The target was the PF12395 domain protein from Leptospira interrogans.

Target sequence: MDLFIIECAKKLDAQNSFCDAIRLIGTALDDYEQLIQDRFWEYRLRTLITQGIFKIEGSLESYSTYKVKLTIK

Starting binder sequence: SLSPAELKQKAKEFHEFGDWFQARANAILEKAKGDKKLHARLLKEQKKLWKDAMMFSAEPDVTVKELLKKIAELKKALAEVEAEV

Modelled complex:
Amino acid sequence: MDLFIIECAKKLDAQNSFCDAIRLIGTALDDYEQLIQDRFWEYRLRTLITQGIFKIEGSLESYSTYKVKLTIK
Amino acid sequence: SLSPAELKQKAKEFHEFGDWFQARANAILEKAKGDKKLHARLLKEQKKLWKDAMMFSAEPDVTVKELLKKIAELKKALAEVEAEV
């Protein structure tokens, strides 16, 4: 899941600019080989933010209220 | 805007629906596991239904009453998917 969400972020150009977390989670949900609900994708995304893999812009109250940018290439 | 109590109830209803949906969707796909083309189509249909639920519930002005109505519609839609297996 973690590598997959990073690849989705690259598809959304999140290495260069902030992208909406809801758009990233929606992309991962659509493209993954099984149905993984958004709450589990967001759990992993928040973990990656805590680890410094993503930067955040906005509020962590909901995935509809923040944007993310990759800190790695 | 919704009250804190309604926001809490809305989240509870959506979480319970999510648990129900995941269990039912997994059972449907298990029935199709011997047919890759059918399995892939059903997975895509279930993802469309879940994404509709996700986007609807994320709308800040959607009430618990409106969410429950949407949930009932989505349960019927998933039952139609199940009828394909």

All structures and binding effects below were computed rather than measured, and would need confirmation by experiment.

## Round 1: M55Y

M55Y replaced a methionine on binder helix 2 that rested against target I22. Relative to the starting design, which served as the first baseline, the variant was predicted to bind better, and the edit was kept. Y55 maintained the contact, while binder K51 now also reached target L29. The aromatic ring may have covered the nonpolar isoleucine better than flexible methionine did.

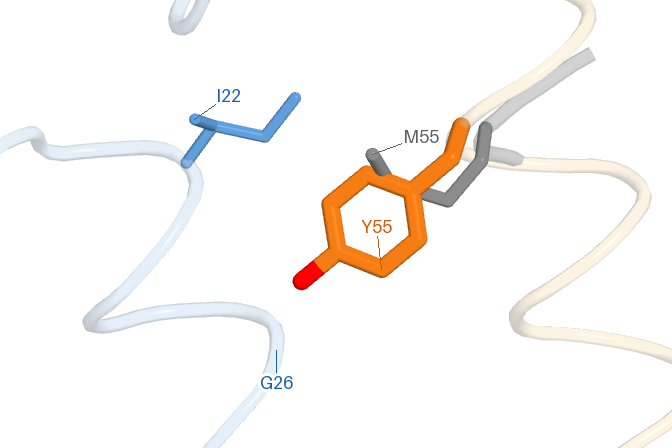
M55Y near target I22 and G26, with the old side chain in gray, the new one in orange and target residues in blue. Each close-up shows one of several predicted models, with close polar atoms joined by dashes; only those that persist from model to model count as bonds in the text.

## Round 2: F14M+M54S

Binder F14, on helix 1, only grazed target D38, while M54, on helix 2, lay against target I25 and D38. Our model estimated that F14M+M54S left binding about the same, so the baseline stood. M14 found no steady partner, and S54 hydrogen-bonded to D38. New polar contacts may have offset lost packing, including that of binder Y55 on target I22.

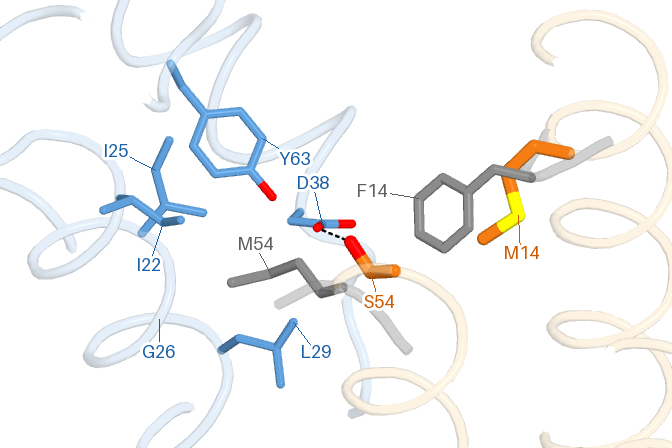
F14M+M54S with target I22, I25, G26, L29, D38 and Y63.

## Round 3: F14H

F14H changed only the helix 1 phenylalanine that skimmed target D38. In the predictions it was a winner by a large margin, and it entered the baseline. H14 hydrogen-bonded to D38, probably suiting the carboxylate because histidine offers a donor that phenylalanine and methionine lack. Binder D19 and Q22 gained hydrogen bonds to target Q37 and the L35 backbone, respectively, although binder H15 lost its bond to target R39.

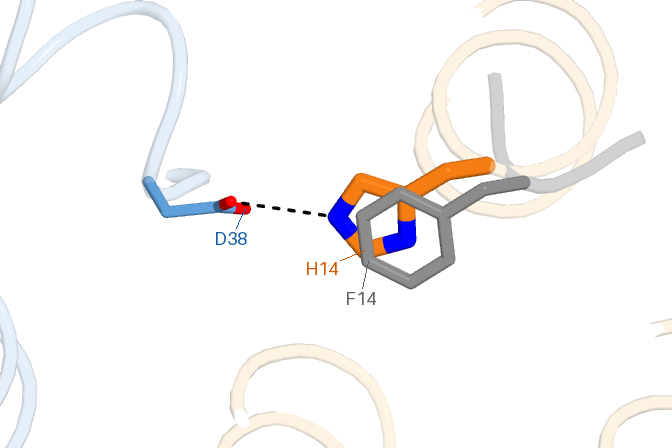
F14H beside target D38.

## Round 4: K47W

K47W replaced a helix 2 lysine that leaned on target L29 and D30 and hydrogen-bonded to the backbone of D30 and Y32. Relative to the baseline, predicted binding was far worse, and the edit was dropped. The variant could not be placed reliably on the target. A rigid indole presumably could not reproduce the reach of lysine's amino group to the backbone carbonyls.

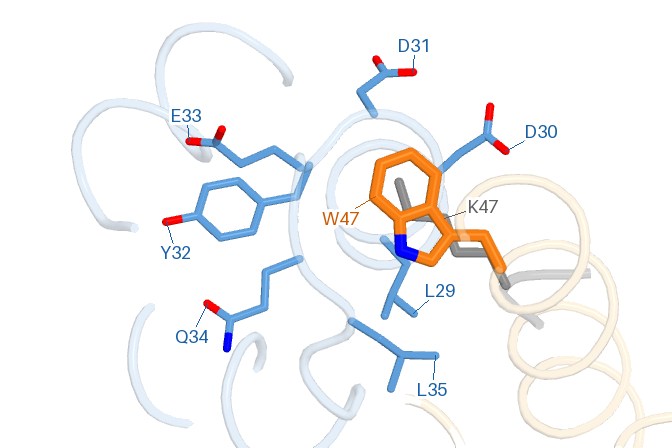
K47W alongside the target segment from L29 to L35.

## Round 5: D19P+K47A

Binder D19, on helix 1, formed a hydrogen bond with target Q37 and a salt bridge with R39, while binder K47 held the target backbone at D30 and Y32. Our model estimated that D19P+K47A greatly diminished binding, and neither edit was kept. P19 merely rested on Q37, A47 scarcely reached the target, and binder G18 lost its backbone hydrogen bond to Q37. Lost polar bonds or helix distortion by proline could have been responsible, but the edits' effects were not separable.

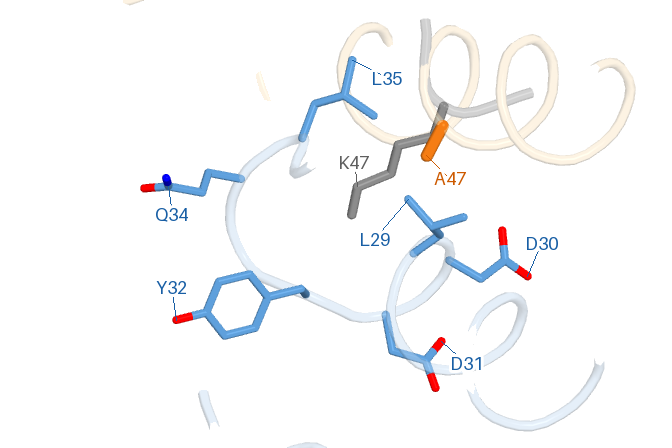
K47A with target L29, D30, D31, Y32, Q34 and L35.

## Round 6: D19W+A58Y

D19W+A58Y replaced the aspartate bonded to target Q37 and R39, along with a helix 2 alanine at the fringe of target I22, Y63 and S64. The pair was a heavy loser in computed binding and was discarded. Y58 settled against Y63 and S64, but W19 only brushed target Q37 and F40, and the bond from binder G18 to Q37 disappeared again. Removal of D19 was a plausible cause, though it was not tested alone.

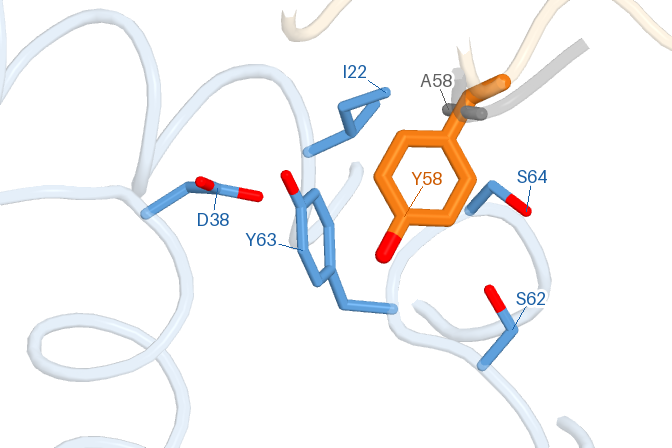
A58Y with target I22, D38, S62, Y63 and S64.

## Round 7: G18I

G18I added a branched side chain where the backbone of binder helix 1 hydrogen-bonded to target Q37. The variant was expected to bind worse than the baseline and was not retained. I18 packed against Q37 in place of that bond, and binder W50 lost its hydrogen bond to target D38. Glycine probably allowed a close approach that isoleucine obstructed.

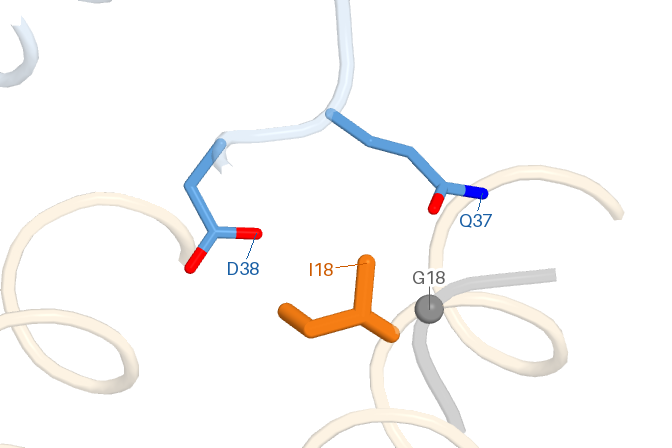
G18I next to target Q37 and D38.

## Round 8: W50M+M54F

On binder helix 2, W50 contacted target L29, L35 and Q37 and hydrogen-bonded to D38, while M54 lay against target D38 and Y63. Our model estimated that W50M+M54F boosted binding, and both edits were carried forward. M50 preserved the packing on L29, L35 and Q37 but gave up D38. F54 spread across target I22, I25, G26, D38, Y63 and S64, and binder Y55 and A58 gained contact with G26 and I22, respectively. The phenyl ring may have filled this patch more completely, but neither edit could be credited alone.

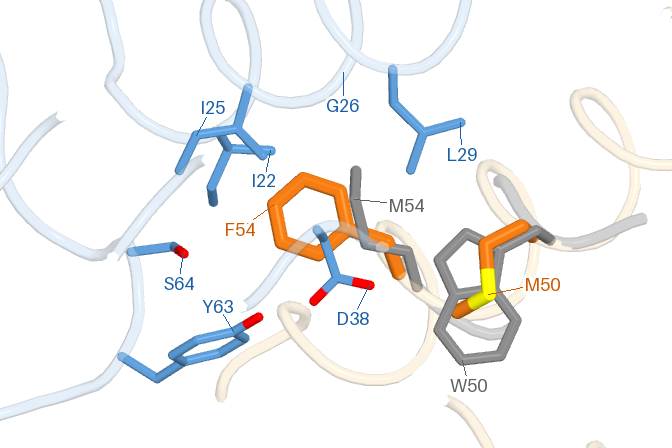
W50M+M54F among target I22, I25, G26, L29, D38, Y63 and S64.

## Round 9: L43H

L43H replaced a helix 2 leucine that sat against target L35. It was a loser in predicted binding, so leucine stayed. H43 touched target Q34 and hydrogen-bonded to the L35 backbone. That bond apparently did not repay the loss of nonpolar contact between the leucines.

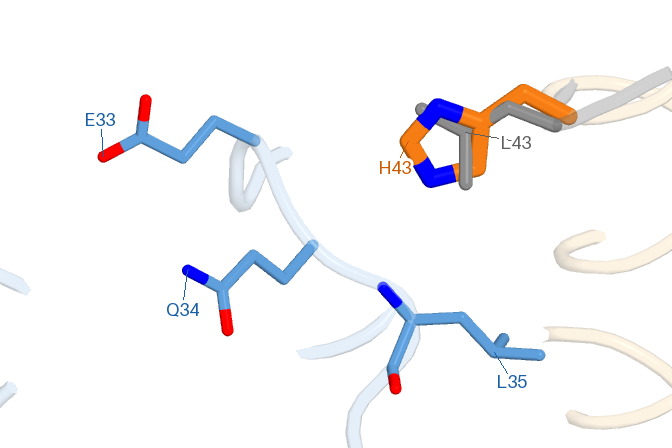
L43H near target E33, Q34 and L35.

## Round 10: Q22V

Binder Q22, on helix 1, lay along target Q37 and hydrogen-bonded to its backbone. Relative to the baseline, Q22V was predicted to bind worse and was set aside. V22 still touched Q37 without the bond, and binder M50 lost contact with target L29 and L35. The position seemed to need the reach and polar amide of glutamine.

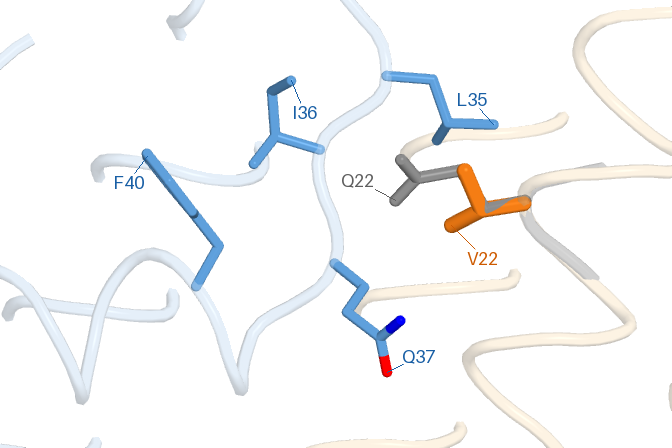
Q22V with target L35, I36, Q37 and F40.

## Round 11: F54R

F54R put a charged side chain in place of the helix 2 ring that covered target I22, I25, G26, D38, Y63 and S64. Our model estimated a large loss of binding, and the baseline was unchanged. R54 formed salt bridges with target D38 and E42 and a hydrogen bond with S64, but no longer packed against I25, G26 or Y63. The ion pairs probably could not compensate for poorer packing and the cost of shielding a charge from water.

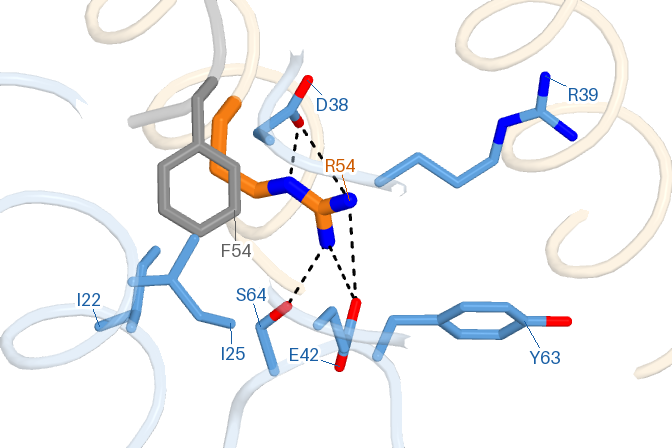
F54R among target I22, I25, D38, R39, E42, Y63 and S64.

## Round 12: F54G

F54G removed the same ring from the target patch around I22, I25 and Y63. It too was a loser in computed binding and was not kept. G54 made only a backbone hydrogen bond to Y63, and binder A58 lost contact with I22. Leaving the patch uncovered appeared costly, though less so than placing arginine in it.

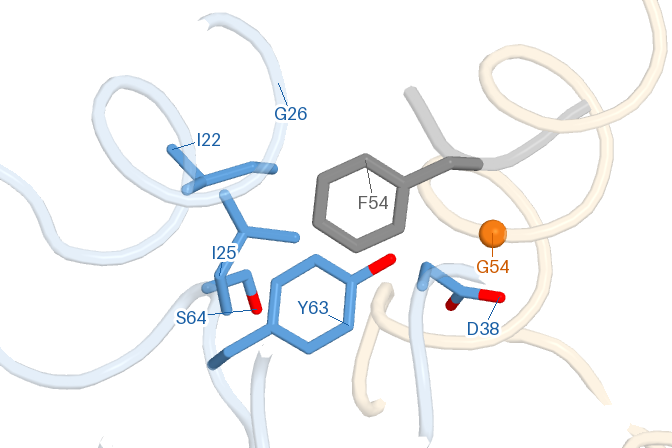
F54G with target I22, I25, G26, D38, Y63 and S64.

## Round 13: H15R+K47E

Binder H15, on helix 1, rested on target R39, while binder K47 touched target D30 and bonded to the backbone of D30 and Y32. Relative to the baseline, H15R+K47E was predicted to bind far worse and was rejected. No dependable arrangement of the complex emerged, so new contacts could not be assigned. Either edit could have introduced repulsion, with arginine near R39 and glutamate near D30.

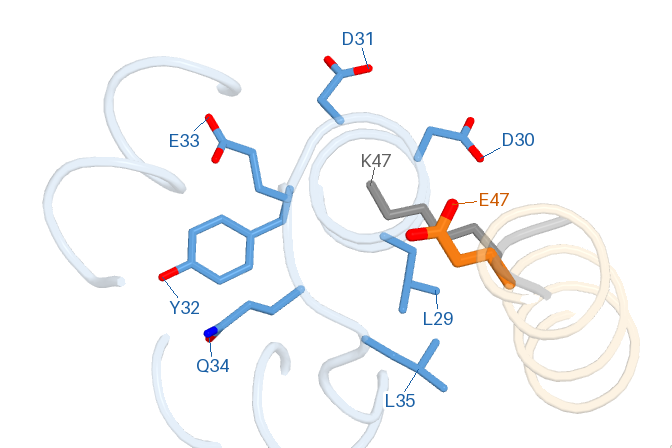
K47E alongside target residues L29 through L35.

## Round 14: H15V

H15V placed a small, branched side chain at the binder position adjoining target R39. Our model estimated that it diminished binding, and histidine was retained. V15 still touched R39, but neighboring binder H14 no longer packed against target D38. Nonpolar valine may have suited these charged surroundings poorly or unsettled its neighbor.

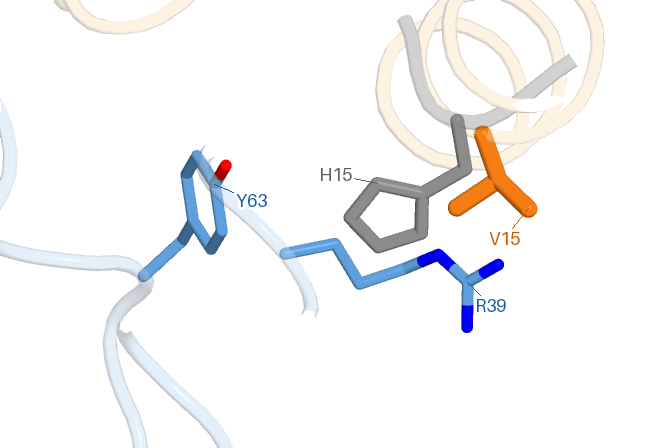
H15V near target R39 and Y63.

## Round 15: A25I

A25I enlarged a helix 1 alanine that made only glancing contact with target L35. In the predictions it was a loser by a wide margin, and it was dropped. Binder I25 and Q22 both gained packing against L35, so the contacts did not explain the result. Crowding by the larger side chain was one possibility.

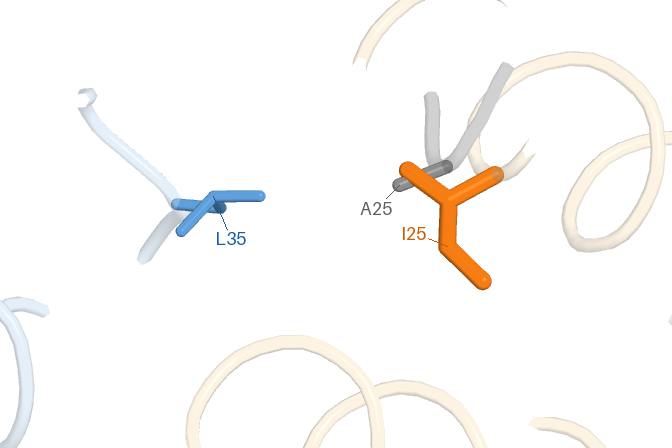
A25I beside target L35.

## Round 16: H15N

H15N exchanged the helix 1 histidine lying against target R39 for a polar amide. It was about neutral for modelled binding, and the baseline stood. N15 preserved the R39 contact. Because valine had also done so yet fared worse, polarity or the absence of branching near the backbone probably mattered here.

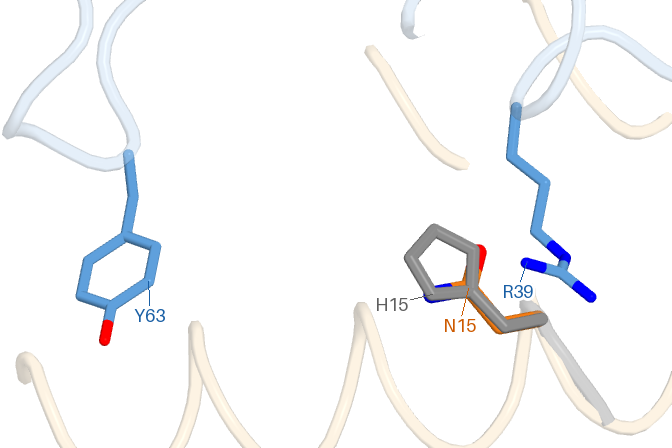
H15N near target R39 and Y63.

## Final design and target preferences

The best design overall carried F14H+W50M+M54F+M55Y and was predicted to bind far better than the start, with a confidently modelled interface.

Final binder sequence: SLSPAELKQKAKEHHEFGDWFQARANAILEKAKGDKKLHARLLKEQKKLMKDAFYFSAEPDVTVKELLKKIAELKKALAEVEAEV

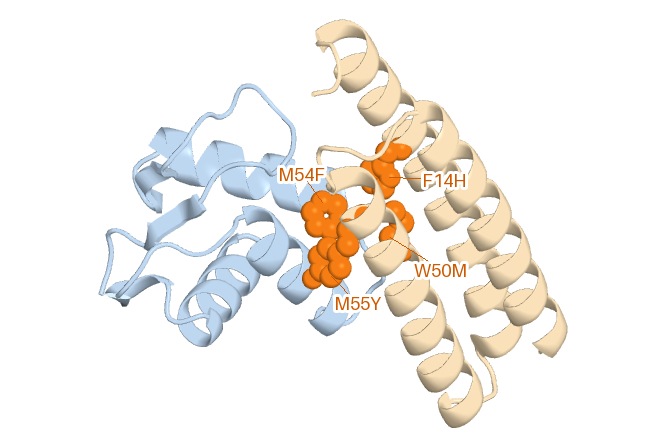
The whole final complex, with the target in pale blue, the binder in pale orange and side chains differing from the start as orange spheres.

On binder helix 1, the predictions favored polar partners for target Q37, D38 and R39: a hydrogen-bonding histidine at position 14, histidine or asparagine at 15, glutamine at 22 and probably aspartate at 19. They also favored keeping G18 and A25 small, with F21 lying against target L35.

On helix 2, they favored mainly nonpolar packing: leucine at 43 against target L35, methionine at 50 together with phenylalanine at 54 over the surface spanning target L35, L29, I22 and Y63, and tyrosine at 55 over target I22. Lysines completed the interface, with K47 bonding to the target backbone and K51, which was never varied, pairing with target D30.

The predictions argued against isoleucine at binder positions 18 and 25, valine at 15 and 22, histidine at 43, and arginine or glycine at 54. Every variant lacking D19 or K47 also had far worse predicted binding, although only K47W was tested alone. Overall, the predictions favored new polar bonds where existing packing was slight, as at position 14, over bonds gained at the expense of nonpolar contact.